Substitutions in a minibinder against an antitoxin domain protein

The target was the antitoxin Xre/MbcA/ParS-like toxin-binding domain-containing protein from Gammaproteobacteria.

Target sequence: MDAGSPISRRDFASRILESWGLETRPREGLLDKDENVLAVLSIYDSLHAIYEGDKDRASQWPGRPNRAFDGLRPLDAMLSGDIERVAKYLPYHVYNA

Starting binder sequence: SLKDVFSSPDAYVEHRKAFRKEVRELLKQGKIEEAKKFVDDLAKFYKKNGYPFRTAYVLRRMIRRAEAAQ

All structures and binding outcomes here were predicted by computation, and none was measured.

With R54F, the binder was expected to bind far more tightly than the starting design. In the binder's third helix, R54 had rested against target S42 and formed a salt bridge with target E84. Phenylalanine gave up the bridge, kept the S42 contact and a backbone hydrogen bond to target D45, and added packing against target D45 and P91, suggesting that this surface suited a ring better than a charge. Target D45 also gained a hydrogen bond from binder Y12 and contact with binder P52, while losing its hydrogen bonds to binder T55. This mutant became the reference.

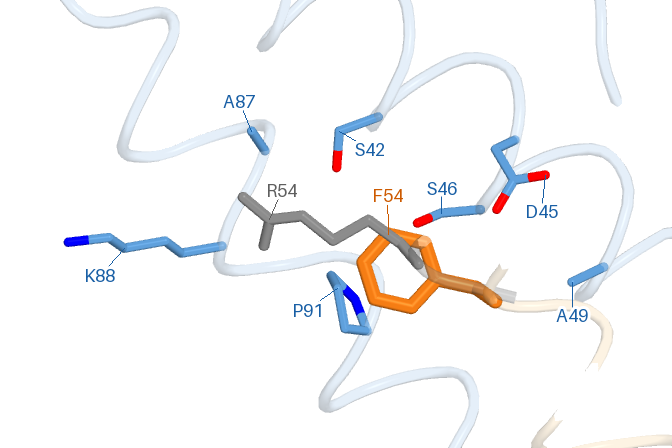
R54F is shown with the old side chain in gray, the new one in orange, and target residues including S42, D45 and P91 in blue. Each close-up shows one of several predicted models, with close polar atoms joined by dashes; the description keeps to bonds found in a majority of the models.

The complex with the binder bearing F6Y was predicted to be much looser than with the reference. Binder F6, in a loop, had only grazed target P6 and I7. Tyrosine settled against target F12, and binder V58 reached target A49, but binder P9 and V13 lost their packing on target Y44. Accommodating the hydroxyl may have displaced the first helix.

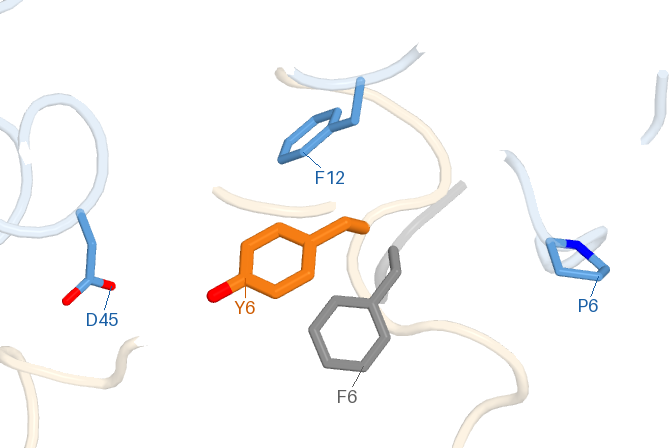
F6Y is shown with target P6, F12 and D45.

P9D pushed predicted binding sharply downward. In the binder's first helix, P9 had nestled among target F12, R15, I16 and Y44, with a backbone hydrogen bond to Y44. The mutant could not be placed reliably on the target, so its contacts were unknown. A charged carboxylate was probably a poor substitute for a compact ring in this largely nonpolar site.

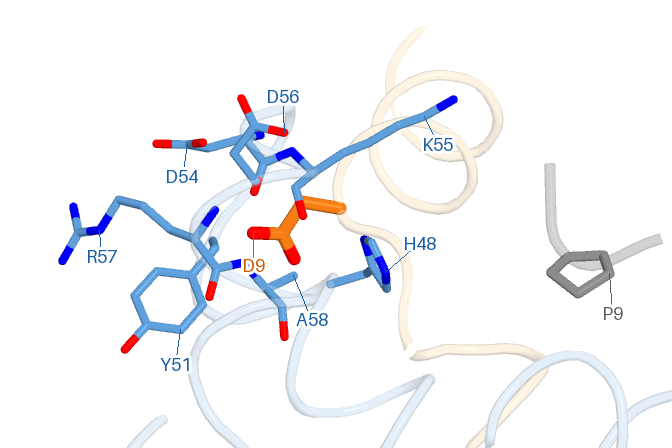
P9D is laid onto the earlier design's pose, with target residues including H48, K55 and R57.

Swapping in S7D left the binder a weaker predicted partner for the target. The loop serine had brushed target S5, P6, I7 and R15, and aspartate did likewise while also skimming target G4. These faint contacts did not explain the decline.

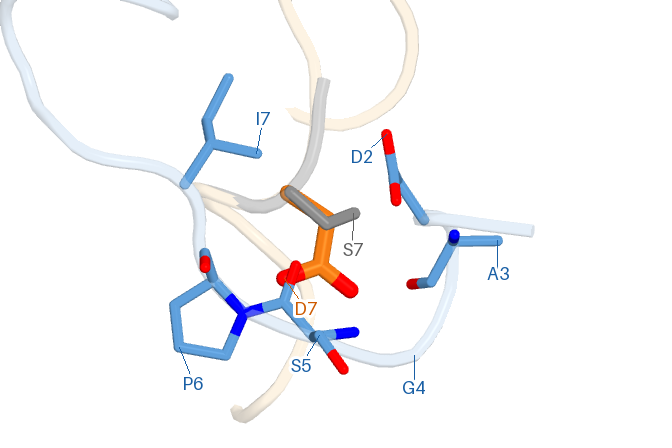
S7D is shown with target residues D2 through I7.

Modelling D4E suggested much poorer binding. Binder D4, in a loop, had made only glancing contact with target G4, and the longer glutamate found no lasting partner. Binder F54 also came away from target S42, but these small changes hardly accounted for so large a drop.

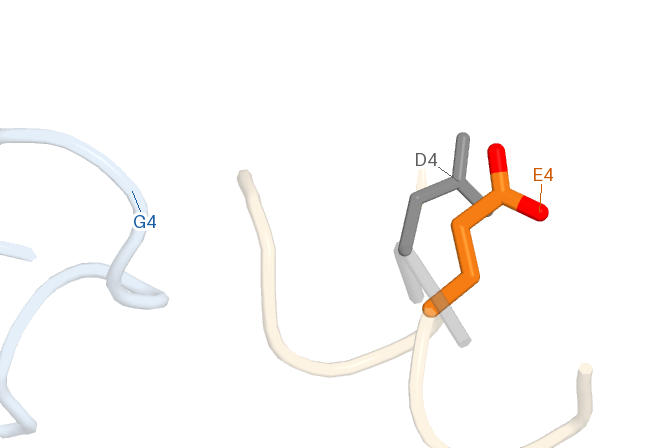
D4E is shown with target G4.

Adding Y12F to the binder was expected to weaken binding. Both rings packed from the first helix against target F12, Y44 and D45, but phenylalanine lacked the hydroxyl that had hydrogen-bonded to D45. Binder P52 also lost target D45, and binder F54 exchanged target S42 for A49. The hydrogen bond probably helped seat this part of the interface.

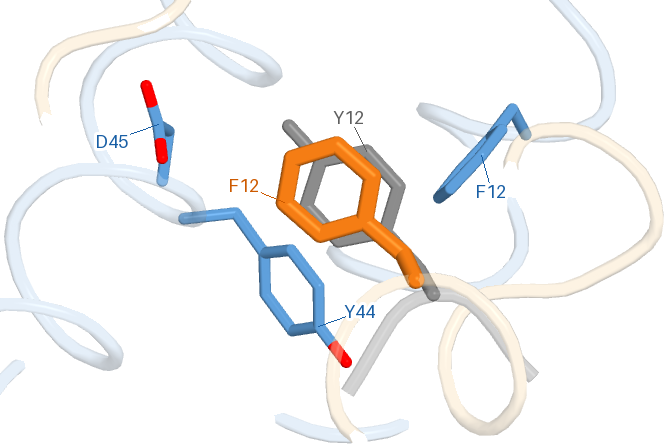
Binder Y12F is shown with target F12, Y44 and D45.

With N49Q, the binder was expected to bind about as tightly as the reference. Either amide, on the second helix, only brushed target R9, consistent with a peripheral position. Binder Y57 gained a hydrogen bond to the backbone of target Y95, while binder V13 lost its packing on target Y44. The substitution was not kept.

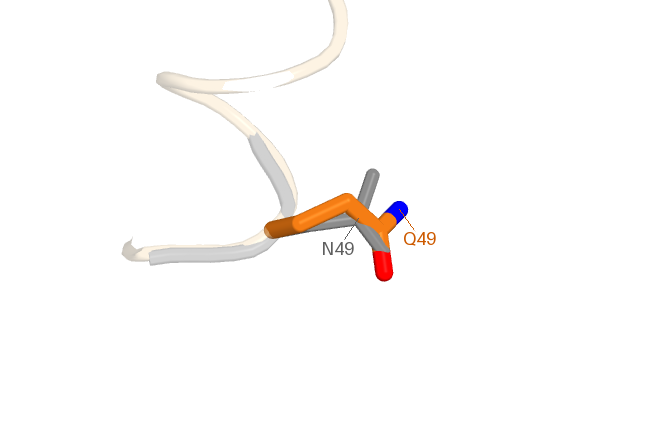
N49Q is shown with no target residue near enough to draw.

The complex formed with the R20K mutant was predicted to be looser than with the reference. Binder R20, in the first helix, had lain against target E52, whereas lysine formed a salt bridge with it. An exposed ion pair competes with water and often yields little, so arginine's broad, flat end may have been worth more.

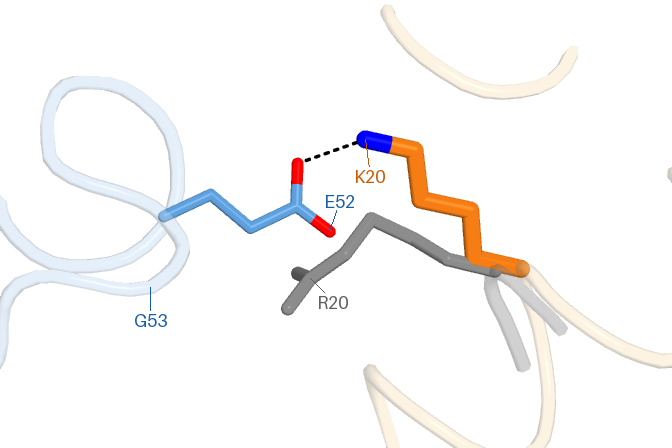
R20K is shown with target E52 and G53.

Y12L moved computed binding downward. Leucine still packed against target F12 and Y44, but lost both the packing and the hydrogen bond that tyrosine had made with target D45. Together with Y12F, this suggested that nonpolar bulk did only part of the job at binder position 12.

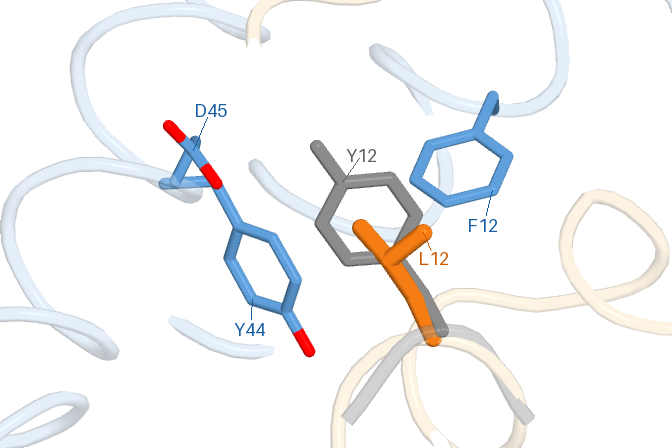
Y12L is shown with target F12, Y44 and D45.

Swapping in Y51R gave a weaker binder in the prediction. From the loop before the third helix, binder Y51 had lain against target R9, F12 and L41. Arginine retained only R9. Losing the nonpolar partners and bringing like charges together were both plausible costs.

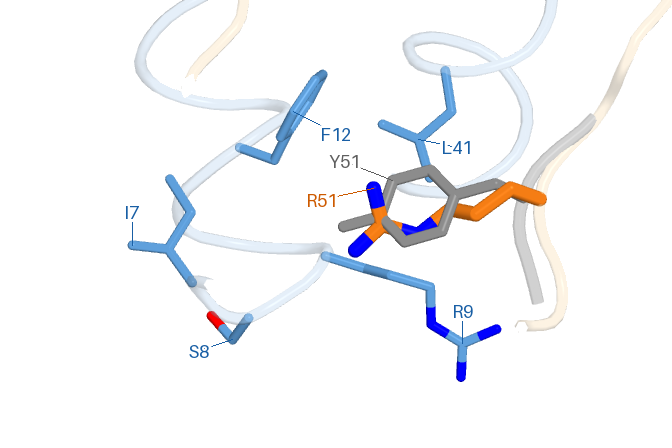
Y51R is shown with target residues including R9, F12 and L41.

Evaluating R16P pointed to far poorer predicted binding. Binder R16 had formed a salt bridge with target D45 and a hydrogen bond to its backbone, while proline made no persistent contact. Binder F54 also shifted from target S42 to A49. Proline has no backbone amide hydrogen, so this far into the first helix it probably distorted the helix itself.

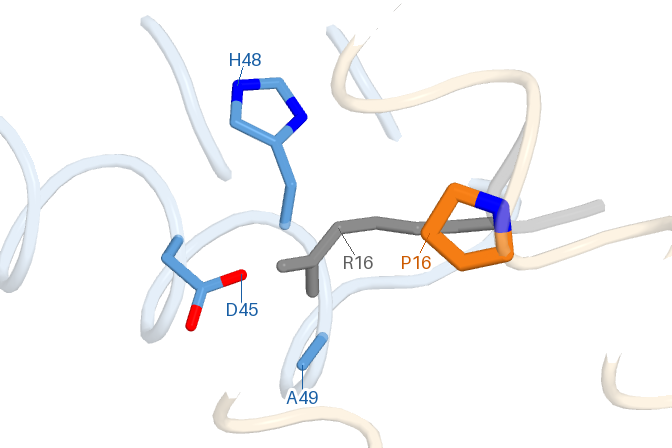
R16P is shown with target D45, H48 and A49.

Introducing F53I was expected to make binding weaker. The backbone of binder F53 had hydrogen-bonded to target D45, which isoleucine scarcely reached. A side chain branched so near the backbone may have altered the loop's shape enough to break that bond.

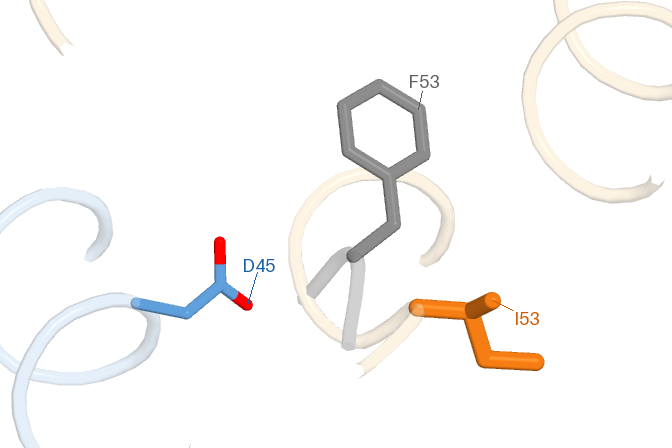
F53I is shown with target D45.

With Y57M, the binder was predicted to hold the target less tightly. Both residues leaned from the third helix onto target Y95, although in the mutant binder F54 lost contact with target S42. A flexible methionine perhaps matched the target's ring less well than another ring did.

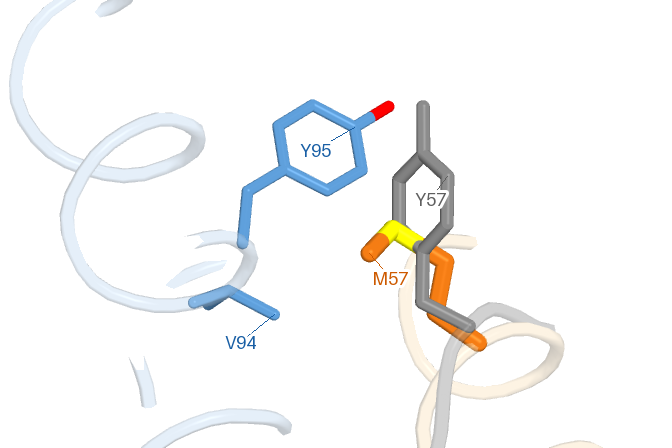
Y57M is shown with target V94 and Y95.

The complex with the binder carrying E14L was computed to be looser than with the reference. Neither residue at this first-helix position touched the target consistently. However, binder P52 lost its packing on target D45, and binder F54 traded packing on target S42 and D45 for A49. The effect seemed indirect, and its cause was unclear.

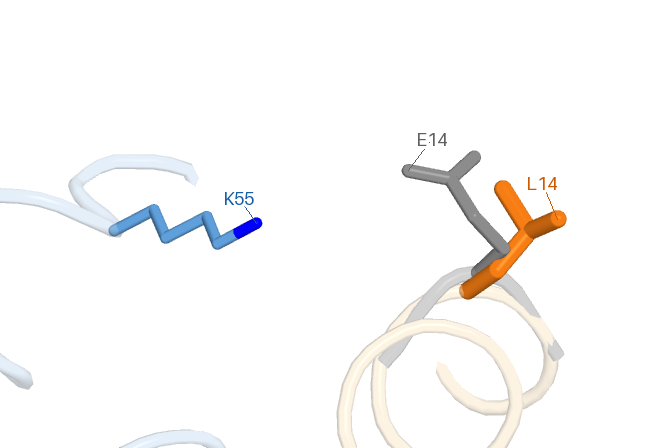
E14L is shown with target K55.

Y51F sent predicted binding downward. Phenylalanine preserved the tyrosine's packing against target R9, F12 and L41, so the contacts offered no explanation. The hydroxyl apparently contributed something, even without an evident hydrogen bond to the target.

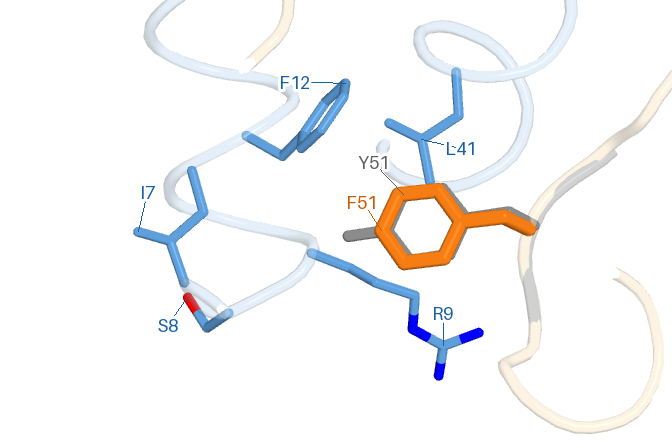
Y51F is shown with target I7, S8, R9, F12 and L41.

Swapping in Y51L left the binder with much weaker predicted binding. No dependable arrangement of the complex emerged, so the fate of the tyrosine's contacts with target R9, F12 and L41 was uncertain. Since arginine and phenylalanine had cost less, leucine may have lacked the reach and flat face that this site favored.

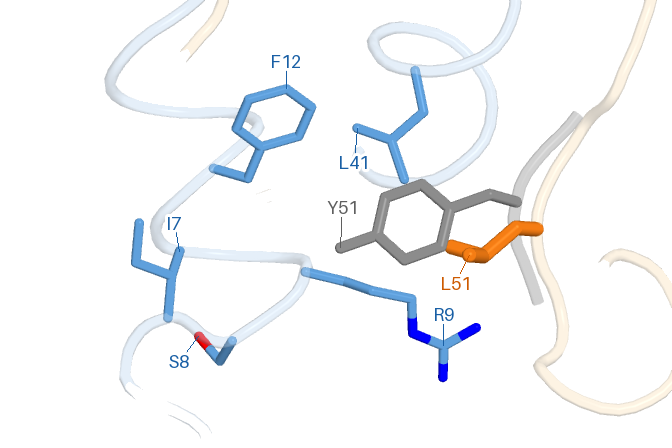
Y51L is shown with target residues including R9, F12 and L41.

Modelling F54M suggested poorer binding to the target. Methionine kept the backbone hydrogen bond to target D45 and the packing on target D45 and P91, but lost S42. Both flexible side chains seen at binder position 54 thus trailed phenylalanine, whose rigid ring probably covered this surface better.

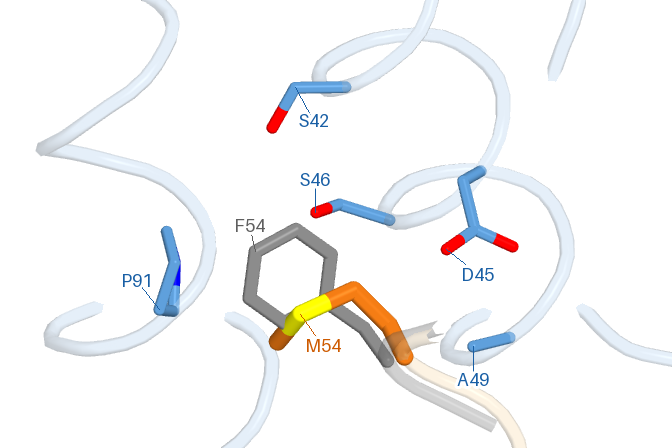
F54M is shown with target residues including S42, D45 and P91.

Adding R16L to the binder was expected to make binding much tighter. Leucine gave up arginine's salt bridge and hydrogen bond to target D45 and packed against target H48. Binder P52 and F54 lost their packing on D45, but binder T55 regained its backbone hydrogen bond to it, and binder F54 and V58 met target Y95 and A49, respectively. A nonpolar residue well suited to helices apparently let the third helix settle more favorably. The result also implied that R16P had suffered from the proline more than from losing the salt bridge. This mutant became the reference.

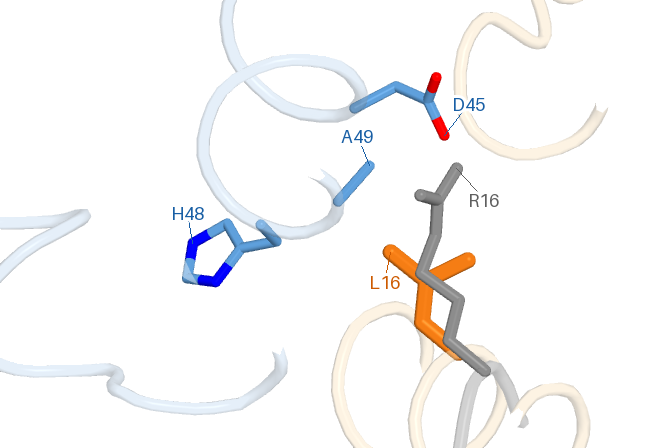
R16L is shown with target D45, H48 and A49.

The best design overall carried R54F and R16L. It was predicted to bind far better than the starting design, and its interface was modelled with confidence.

Final binder sequence: SLKDVFSSPDAYVEHLKAFRKEVRELLKQGKIEEAKKFVDDLAKFYKKNGYPFFTAYVLRRMIRRAEAAQ

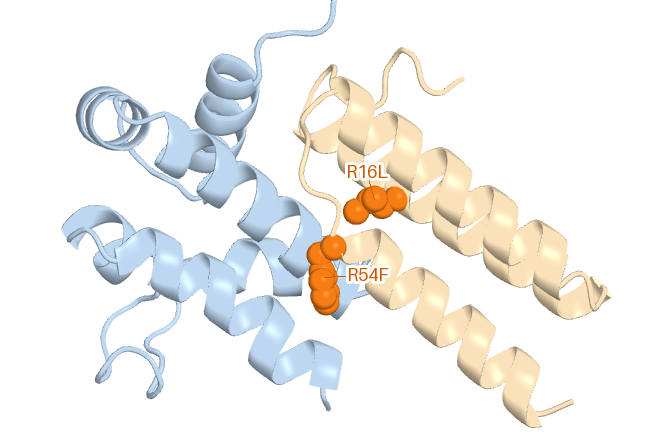
The whole final complex is shown with the target in pale blue, the binder in pale orange, and the side chains that differ from the start as orange spheres.

The predictions favored a binder whose first helix presented a mostly nonpolar face. Binder P9 fitted against target F12, R15, I16 and Y44, binder V13 against target Y44 and H48, and a leucine at binder position 16 against target H48. Binder position 12 did best with tyrosine, which combined packing with a hydrogen bond to target D45, and position 20 with arginine, which joined binder R24 at target E52.

Further along the binder, the predictions favored tyrosine at position 51 against target R9, F12 and L41, flanked by binder G50 bonding through its backbone to target R9 and binder P52 resting on target L41 and S42. Aromatic rings were preferred at binder positions 54 and 57, over the target's P91 and Y95 patch, while the backbones of binder F54 and T55 bonded to target D45. The predictions disfavored aspartate at binder position 9, proline at 16, arginine at 16 or 54, and every tested replacement of Y12 or Y51. They also disfavored the changes at binder positions 4, 6, 7, 14 and 53, even where contact was sparse. Overall, they rewarded fitted aromatic and nonpolar side chains around hydrogen bonds to target D45 more than they rewarded salt bridges.